# Antibody Fv design against a Lactobacillaceae DUF5776 domain-containing protein

Sequence of the target, a DUF5776 domain-containing protein (possibly one domain of it): MTDNLEHRMFLGRVVTTDDFSSDKSLVQVGGIWYRYHLSGNSTYQDGTDYQVVNNTGNTLHLQKIK

Starting Fv, numbered sequentially along each chain: VH: QVQLVQSGAEVKKPGASVKVSCKASGYTFTKHALHWVRQAPGQGLEWIGYIELEYGLAYYNQKFKNRVTMTRDTSTSTAYMELSRLRSEDTAVYYCARINADKKHYSNSLDIWGQGTTLTVSS VL: DIQMTQSPSSLSASVGDRVTITCKASQSLSDYGLDFLNWYQQKPGKAPKLLIYAASNLESGVPSRFSGSGSGTDFTLTISPVQAEDFATYYCQQNYGFPLTFGAGTKLELK

Co-folded model of the target and the binder:
């Protein structure tokens, strides 16, 4: 969304398959869509949960949990 | 049917507070963030802030940060905006509006709006 | 804050005309191939209604005579042909950055 994202609105949140857009280009947290980057240059995996661990600008960094 | 229904018109004196409600129906309340926007008479639209509804966390336009509080009650699918220390320039129509969270139309646009709540602040 | 400059502030048109409304942002609204710019229609006494999202995408239920174009800082809403029900005020709005900001509006009048 912007370079001044408020960390408390998303850090630590867990996202599941249902939180991703149909084309997997965006993820929603708290009913707001964000761009994202997966840790380790991995690709999205269906059925995998992720945790928001940081951001760079308006892109959330997601880390696989399982 | 998806809708947001707001509380009725309010008349307040300077220095008072107002609490406006916004009741959602026809969709999963916590899946869409709610924004509050106001419109002074004859003026354009001004964003006040938003609340994410699962945890109740709010982010405010700095113009209002010390005077506005946004809350919700998930059991009644109702969001609230309270504005304190009212001034005459707070006279406006106040709208709640939801973010479009559809997985196929994923934008942060405001696709459903409440009917508006008129606030008049006068002595 | 991102300033949104809309022009013209008002215009008159007849049914059947083609009209264009412009919106200029004080900084680019583009990120990752998306333009964070929306258009709304508002009739007197009513809440705004979403017409166009992400600069050029038509909201469901909105007639195809409405279209949006532009990218970066310069955006256009086009109505062609204008119908009787289109006389209203139109607002652009950026959702690139907080606070969200709107243009001052363009009033489209019958004449």
């Amino acid at each position: 969304m912007t370079d001044n994202l408020e960390h408390r609105m998303f850090l630590g949140r867990v996202v599941t398959t249902d939180d991703f857009s149909s084309d997997k280009s965006l993820v929603q947290v708290g009913g707001i869509w964000y761009r994202y980057h997966l840790s380790g240059n991995s690709t999205y995996q269906d059925g995998t949960d992720y945790q928001v661990v940081n951001n760079t600008g308006n892109t959330l960094h997601l880390q696989k949990i399982k | 049917q998806v809708q947001l229904v707001q509380s009725g018109a309010e008349v307040k004196k300077p220095g008072a507070s107002v609490k406006v409600s916004c009741k959602a129906s026809g969709y999963t309340f916590t899946k869409h963030a709610l924004h509050w926007v106001r419109q002074a008479p004859g003026q354009g639209l001004e964003w006040i802030g938003y609340i994410e509804l699962e945890y109740g966390l709010a982010y405010y336009n700095q113009k209002f940060k010390n005077r506005v509080t946004m809350t919700r009650d998930t059991s009644t699918s109702t969001a609230y905006m309270e504005l304190s220390r009212l001034r005459s320039e707070d006279t406006a129509v106040y709208y709640c509006a939801r973010i479009n969270a559809d997985k196929k139309h994923y934008s942060n646009s405001l696709d459903i709006w409440g009917q508006g709540t008129t606030l008049t602040v006068s002595s | 804050d991102i300033q949104m400059t809309q022009s013209p502030s008002s215009l008159s048109a007849s049914v059947g005309d083609r009209v264009t409304i412009t919106c200029k942002a004080s900084q680019s609204l583009s990120d990752y191939g998306l333009d964070f710019l929306n258009w709304y229609q508002q009739k007197p006494g009513k809440a705004p209604k979403l017409l166009i999202y992400a600069a050029s995408n038509l909201e469901s239920g909105v007639p195809s005579r409405f279209s949006g174009s532009g990218s970066g800082t310069d955006f256009t809403l086009t109505i062609s042909p204008v119908q009787a029900e289109d006389f209203a005020t139109y607002y652009c709005q950026q959702n690139y950055g907080f606070p969200l900001t709107f243009g001052a509006g363009t009033k489209l009048e019958l004449k």

All structures and outcomes here are computed predictions, untested by experiment.

## Light D31Y

Predicted affinity rises with light D31Y. Light Asp31 has no steady partner, whereas the tyrosine lies against target Ser25, Leu26 and Arg35 and hydrogen-bonds to the backbone of target Ser25 and Tyr36. This apparently outweighs light Tyr32 losing contact with target Arg35. The variant becomes the incumbent, the design on which further swaps are made.

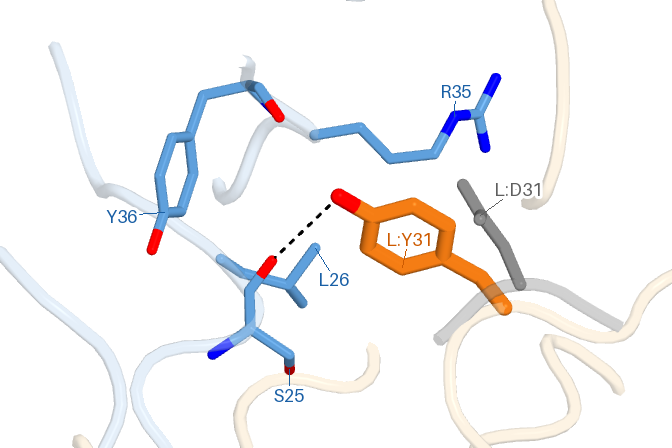
Light D31Y, with the old side chain gray, the new one orange, and target Ser25, Leu26, Arg35 and Tyr36 blue. These views use one predicted model apiece and draw its polar contacts as dashes; the text counts only contacts that most of the models share.

## Heavy K104R + light Y31F

Heavy K104R + light Y31F is predicted to be deleterious, so the incumbent stays. Either residue at heavy 104 only grazes target Ser22. Light Phe31 still meets target Leu26 and Arg35 but loses the backbone hydrogen bonds and the contact with target Ser25. The missing hydroxyl is the likelier cause, though the trial does not isolate it.

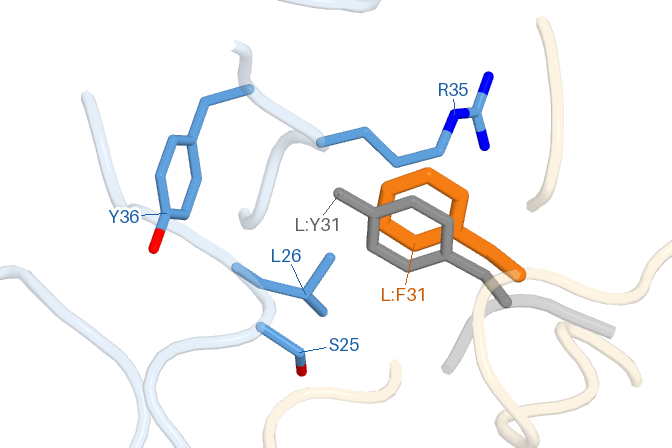
Light Y31F beside target Ser25, Leu26, Arg35 and Tyr36.

## Heavy E52D+K103S + light Y31S

With heavy E52D+K103S + light Y31S, predicted affinity falls. Heavy Asp52 keeps the salt bridge to target Arg13, while heavy Ser103 loses a backbone hydrogen bond to target Ser22. Light Ser31 merely brushes target Arg35, suggesting that a hydroxyl needs the ring's reach here. None of these swaps is kept.

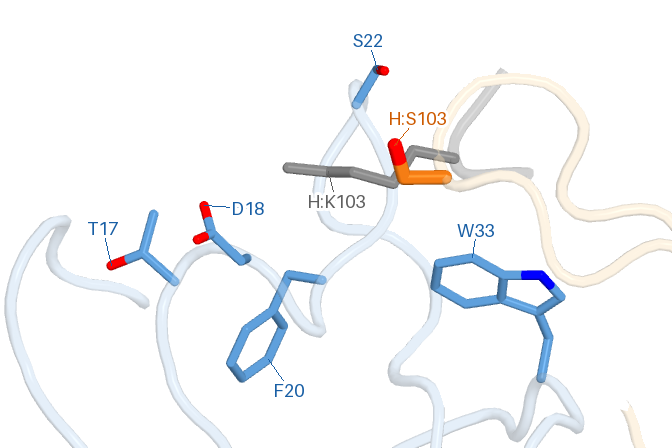
Heavy K103S near target Asp18, Ser22 and Trp33.

## Heavy K103R+N108D

Predicted affinity falls sharply with heavy K103R+N108D, and the pair is dropped. Heavy Arg103 loses the backbone bond to target Ser22, yet heavy Asp108 still hydrogen-bonds to the backbone of target Trp33. The contacts do not explain so large a fall; partly burying a charge beside target Ile32 and Trp33 is one possibility.

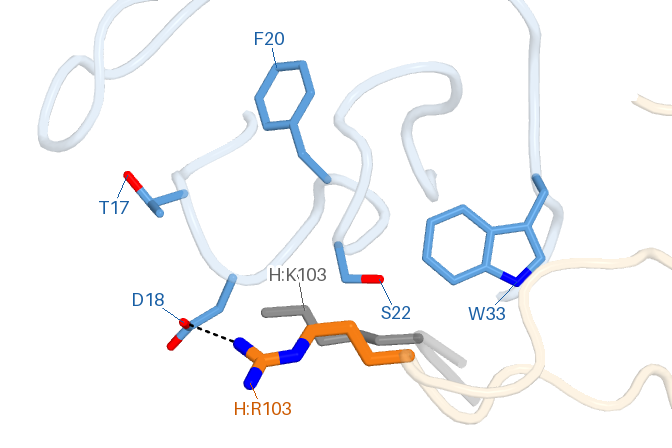
Heavy K103R near target Asp18, Ser22 and Trp33.

## Heavy Y106F+N108D

Heavy Y106F+N108D is predicted to be strongly deleterious and is discarded. In the incumbent, heavy Tyr106 hydrogen-bonds to target Asp23, and heavy Asn108 to the backbone of target Trp33. The variant cannot be placed reliably, so its contacts are unknown. It shares N108D with the previous trial, which casts suspicion on that swap without isolating it.

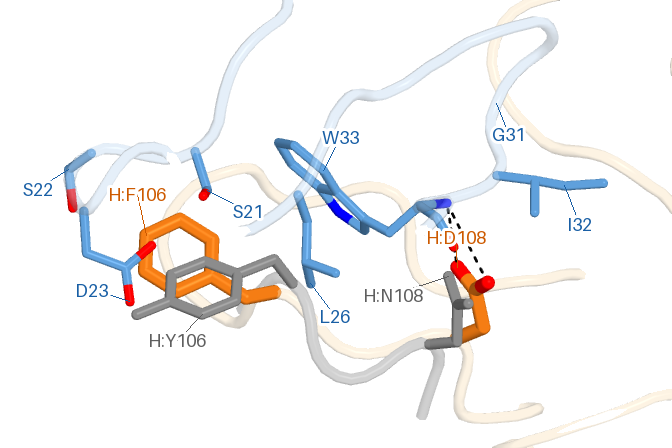
Heavy Y106F+N108D with target Asp23, Leu26, Ile32 and Trp33.

## Heavy N108M

With heavy N108M alone, predicted affinity falls steeply, and the incumbent stands. No trustworthy binding geometry emerges. Methionine is longer than asparagine and lacks its amide, so the site beside target Trp33 probably needs a compact hydrogen-bonding group.

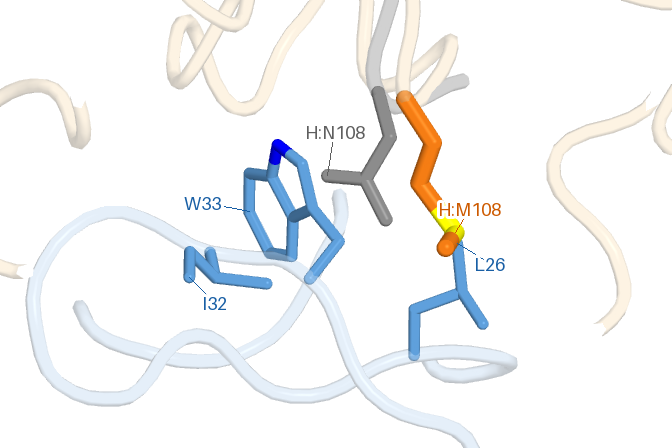
Heavy N108M beside target Leu26, Ile32 and Trp33.

## Heavy L57D

Heavy L57D is predicted to be neutral. It trades hydrophobic contact with target Met9 for a salt bridge to target Arg13. Hydrogen bonds also shift in CDR-H3, with heavy Ala101 gaining one to target Trp33 and heavy Tyr106 losing its bond to target Asp23. Gains and losses seem to cancel, and heavy Leu57 stays.

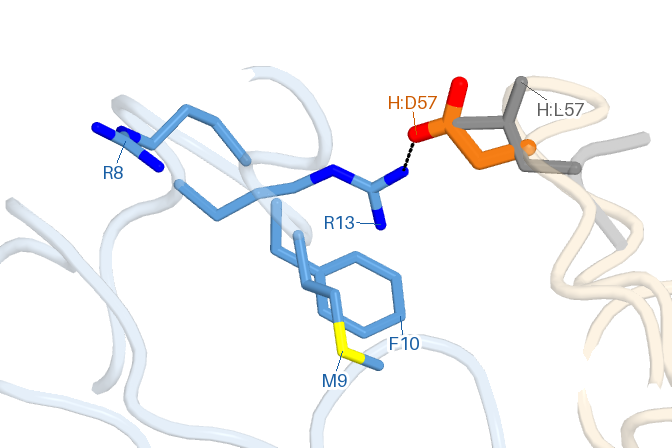
Heavy L57D with target Arg8, Met9, Phe10 and Arg13.

## Heavy A101P + light L34R

Heavy A101P + light L34R is predicted to be beneficial. Heavy Ala101 makes a backbone hydrogen bond to target Gln28; the proline instead rests against that residue and bonds through its backbone to target Trp33, as heavy Asp102 now does too. Proline may steady the loop.

Light Leu34 hardly reaches target Leu26, while arginine contacts it, forms a salt bridge with target Asp23 and hydrogen-bonds to target Ser25. Either swap could supply the gain, and both enter the incumbent.

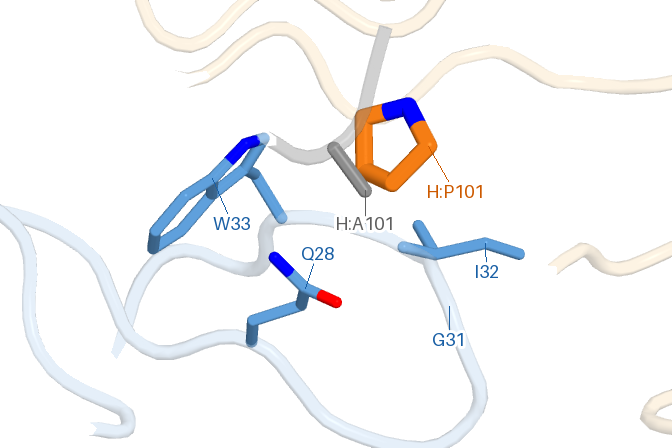
Heavy A101P beside target Gln28, Gly31, Ile32 and Trp33.

## Heavy K31Y+Y59K+D102V

Predicted affinity falls under heavy K31Y+Y59K+D102V, leaving the incumbent in place. Heavy 31 remains marginal to the interface. Heavy Lys59 gives up the tyrosine's contacts with target Glu6 and Met9, and heavy Val102 loses the backbone bond to target Trp33. Either loss could matter.

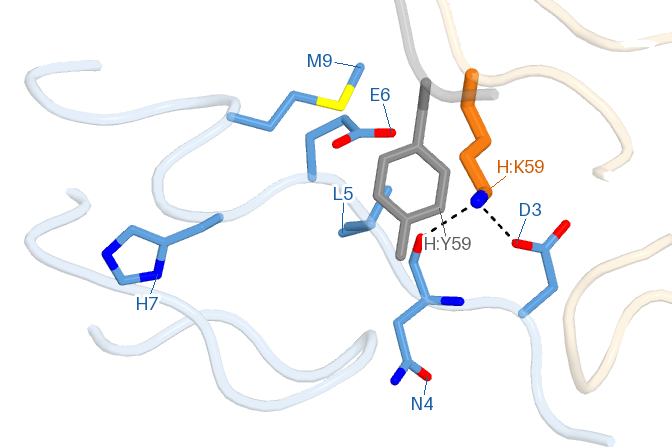
Heavy Y59K near target Leu5, Glu6 and Met9.

## Heavy P101L

On its own, heavy P101L is predicted to be deleterious. Leucine touches target Gly31 and Trp33, but heavy 101 and 102 both lose their backbone bonds to target Trp33. This suggests that loop shape matters more here than hydrophobic bulk. Proline is retained.

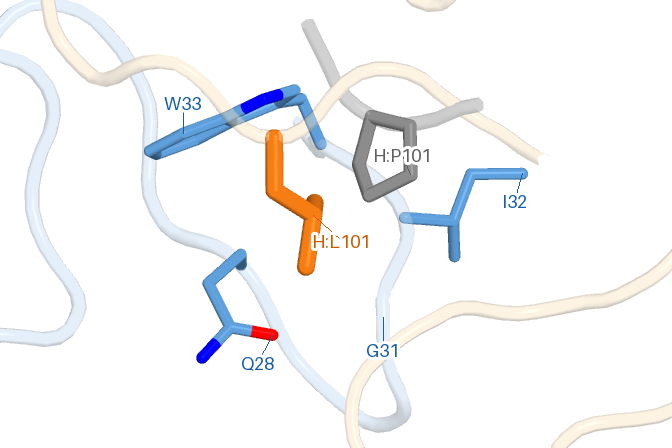
Heavy P101L beside target Gln28, Gly31, Ile32 and Trp33.

## Heavy E52D+Y59D + light R34K

With heavy E52D+Y59D + light R34K, predicted affinity rises. Heavy Asp52 preserves the salt bridge to target Arg13 while shedding contact with target Phe10 and Gly30, and light Lys34 reproduces the arginine's contacts.

Heavy Asp59 adds contact with target Met1 and Leu5 and hydrogen-bonds to the backbone of target Glu6, despite their like charges. Heavy Ala58 gains a backbone bond to target Arg8, and light Phe98 meets target Leu5. A closer fit along the target's N-terminal stretch plausibly explains the gain, though no single swap can be credited. All three are carried forward.

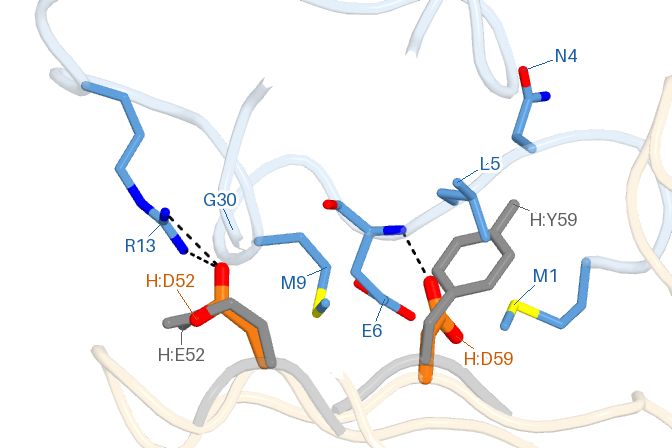
Heavy E52D+Y59D with target Met1, Leu5, Glu6, Met9 and Arg13.

## Heavy D52E+L57Y+Y106R

Heavy D52E+L57Y+Y106R is predicted to be strongly deleterious and is set aside. Heavy Glu52 still pairs with target Arg13, and heavy Tyr57 still meets target Met9. Heavy Arg106 gains a salt bridge to target Asp23 but loses the tyrosine's contact with target Trp33 and its hydrogen bonds to target Ser22. The bonds from heavy Ala58 and Asp59 also disappear. New charge pairing apparently cannot offset these losses.

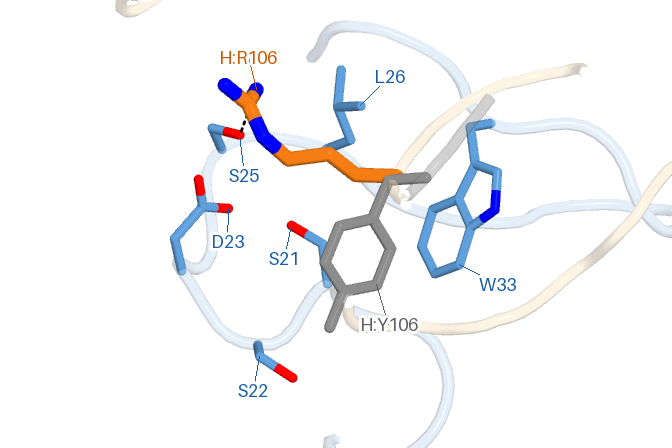
Heavy Y106R among target Ser22, Asp23, Ser25 and Trp33.

## Heavy L57D+D59Y + light G97D

Predicted affinity is about unchanged by heavy L57D+D59Y + light G97D, so the incumbent remains. Heavy Asp57 again exchanges target Met9 for Arg13. Light Asp97, replacing a glycine with little contact, forms a salt bridge with target Arg35 and bonds to the backbone of target Asn58. Heavy Tyr59, however, retains only target Met9, which may cancel those gains.

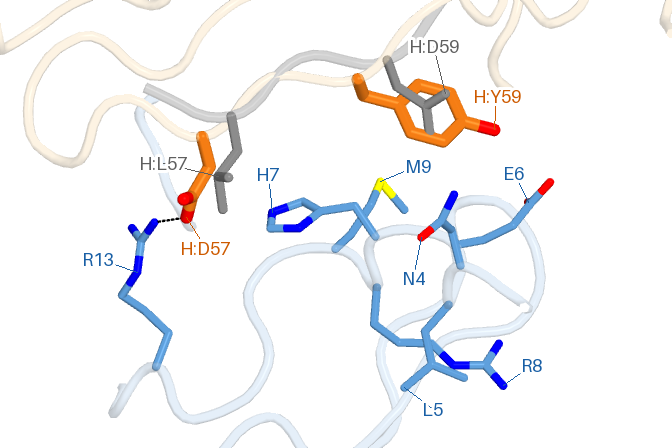
Heavy L57D+D59Y near target Glu6, Arg8, Met9 and Arg13.

## Heavy P101M+N108L

Under heavy P101M+N108L, predicted affinity falls sharply, and neither swap is kept. Both new side chains touch target Trp33, but its hydrogen bonds with heavy 101, 102 and 108 are gone. In line with the single swaps at these positions, hydrophobic contact seems a poor substitute.

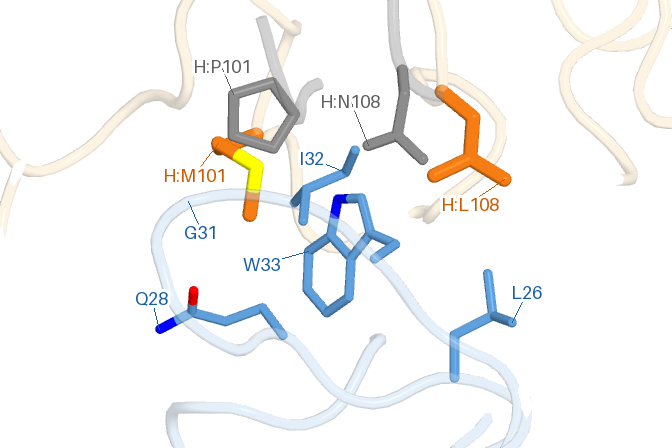
Heavy P101M+N108L with target Gln28, Gly31, Ile32 and Trp33.

## Heavy K103R + light F98S

Heavy K103R + light F98S is predicted to be deleterious and is not adopted. Heavy Arg103 engages more than the lysine, bonding to the backbone of target Asp18 and leaning on target Trp33. Light Ser98 loses the ring's contact with target Leu5 and scarcely reaches target Asn58, while heavy Ala58 and Asp59 lose their hydrogen bonds. A looser hold on the target's N-terminal stretch is a plausible cause.

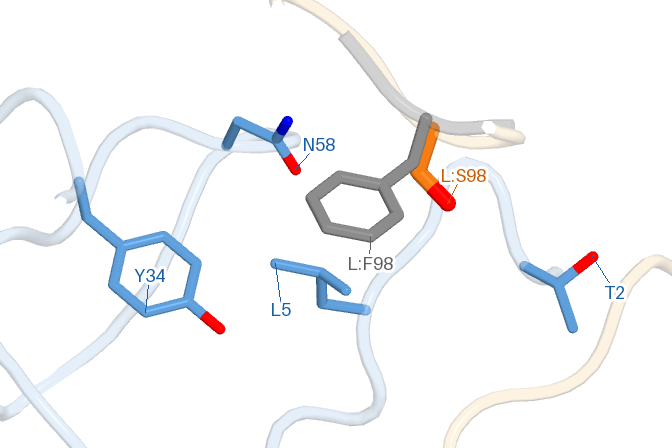
Light F98S near target Thr2, Leu5, Tyr34 and Asn58.

## Heavy E52D+Y59D+A101P + light D31Y+L34K

The best design overall carries these five swaps. Its predicted affinity is far above that of the start, and its modelled interface is moderately confident.

Final sequence: VH: QVQLVQSGAEVKKPGASVKVSCKASGYTFTKHALHWVRQAPGQGLEWIGYIDLEYGLADYNQKFKNRVTMTRDTSTSTAYMELSRLRSEDTAVYYCARINPDKKHYSNSLDIWGQGTTLTVSS VL: DIQMTQSPSSLSASVGDRVTITCKASQSLSYYGKDFLNWYQQKPGKAPKLLIYAASNLESGVPSRFSGSGSGTDFTLTISPVQAEDFATYYCQQNYGFPLTFGAGTKLELK

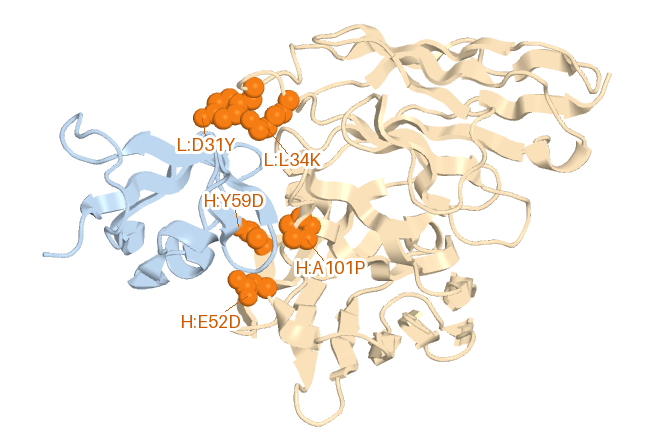
The final complex, with the target pale blue, the binder pale orange and the side chains that differ from the start as orange spheres.

The predictions favor a binder that keeps its hydrogen bonds around target Trp33, with proline at heavy 101 and asparagine at heavy 108. They also favor tyrosine at light 31, offering both ring and hydroxyl near target Ser25, Leu26 and Arg35. Single swaps support each of these choices.

Evidence from combined swaps points to tyrosine at heavy 106, lysine or arginine at light 34 facing target Asp23, and an acid at heavy 52 facing target Arg13. Along the target's N-terminal stretch, it favors aspartate at heavy 59 and phenylalanine at light 98.

The predictions argue against long hydrophobic residues at heavy 101 or 108 and, less directly, against aspartate at heavy 108, lysine at heavy 59 and losing the rings at heavy 106, light 31 or light 98. A new salt bridge brings no predicted gain in the trials where it displaces existing hydrophobic contact.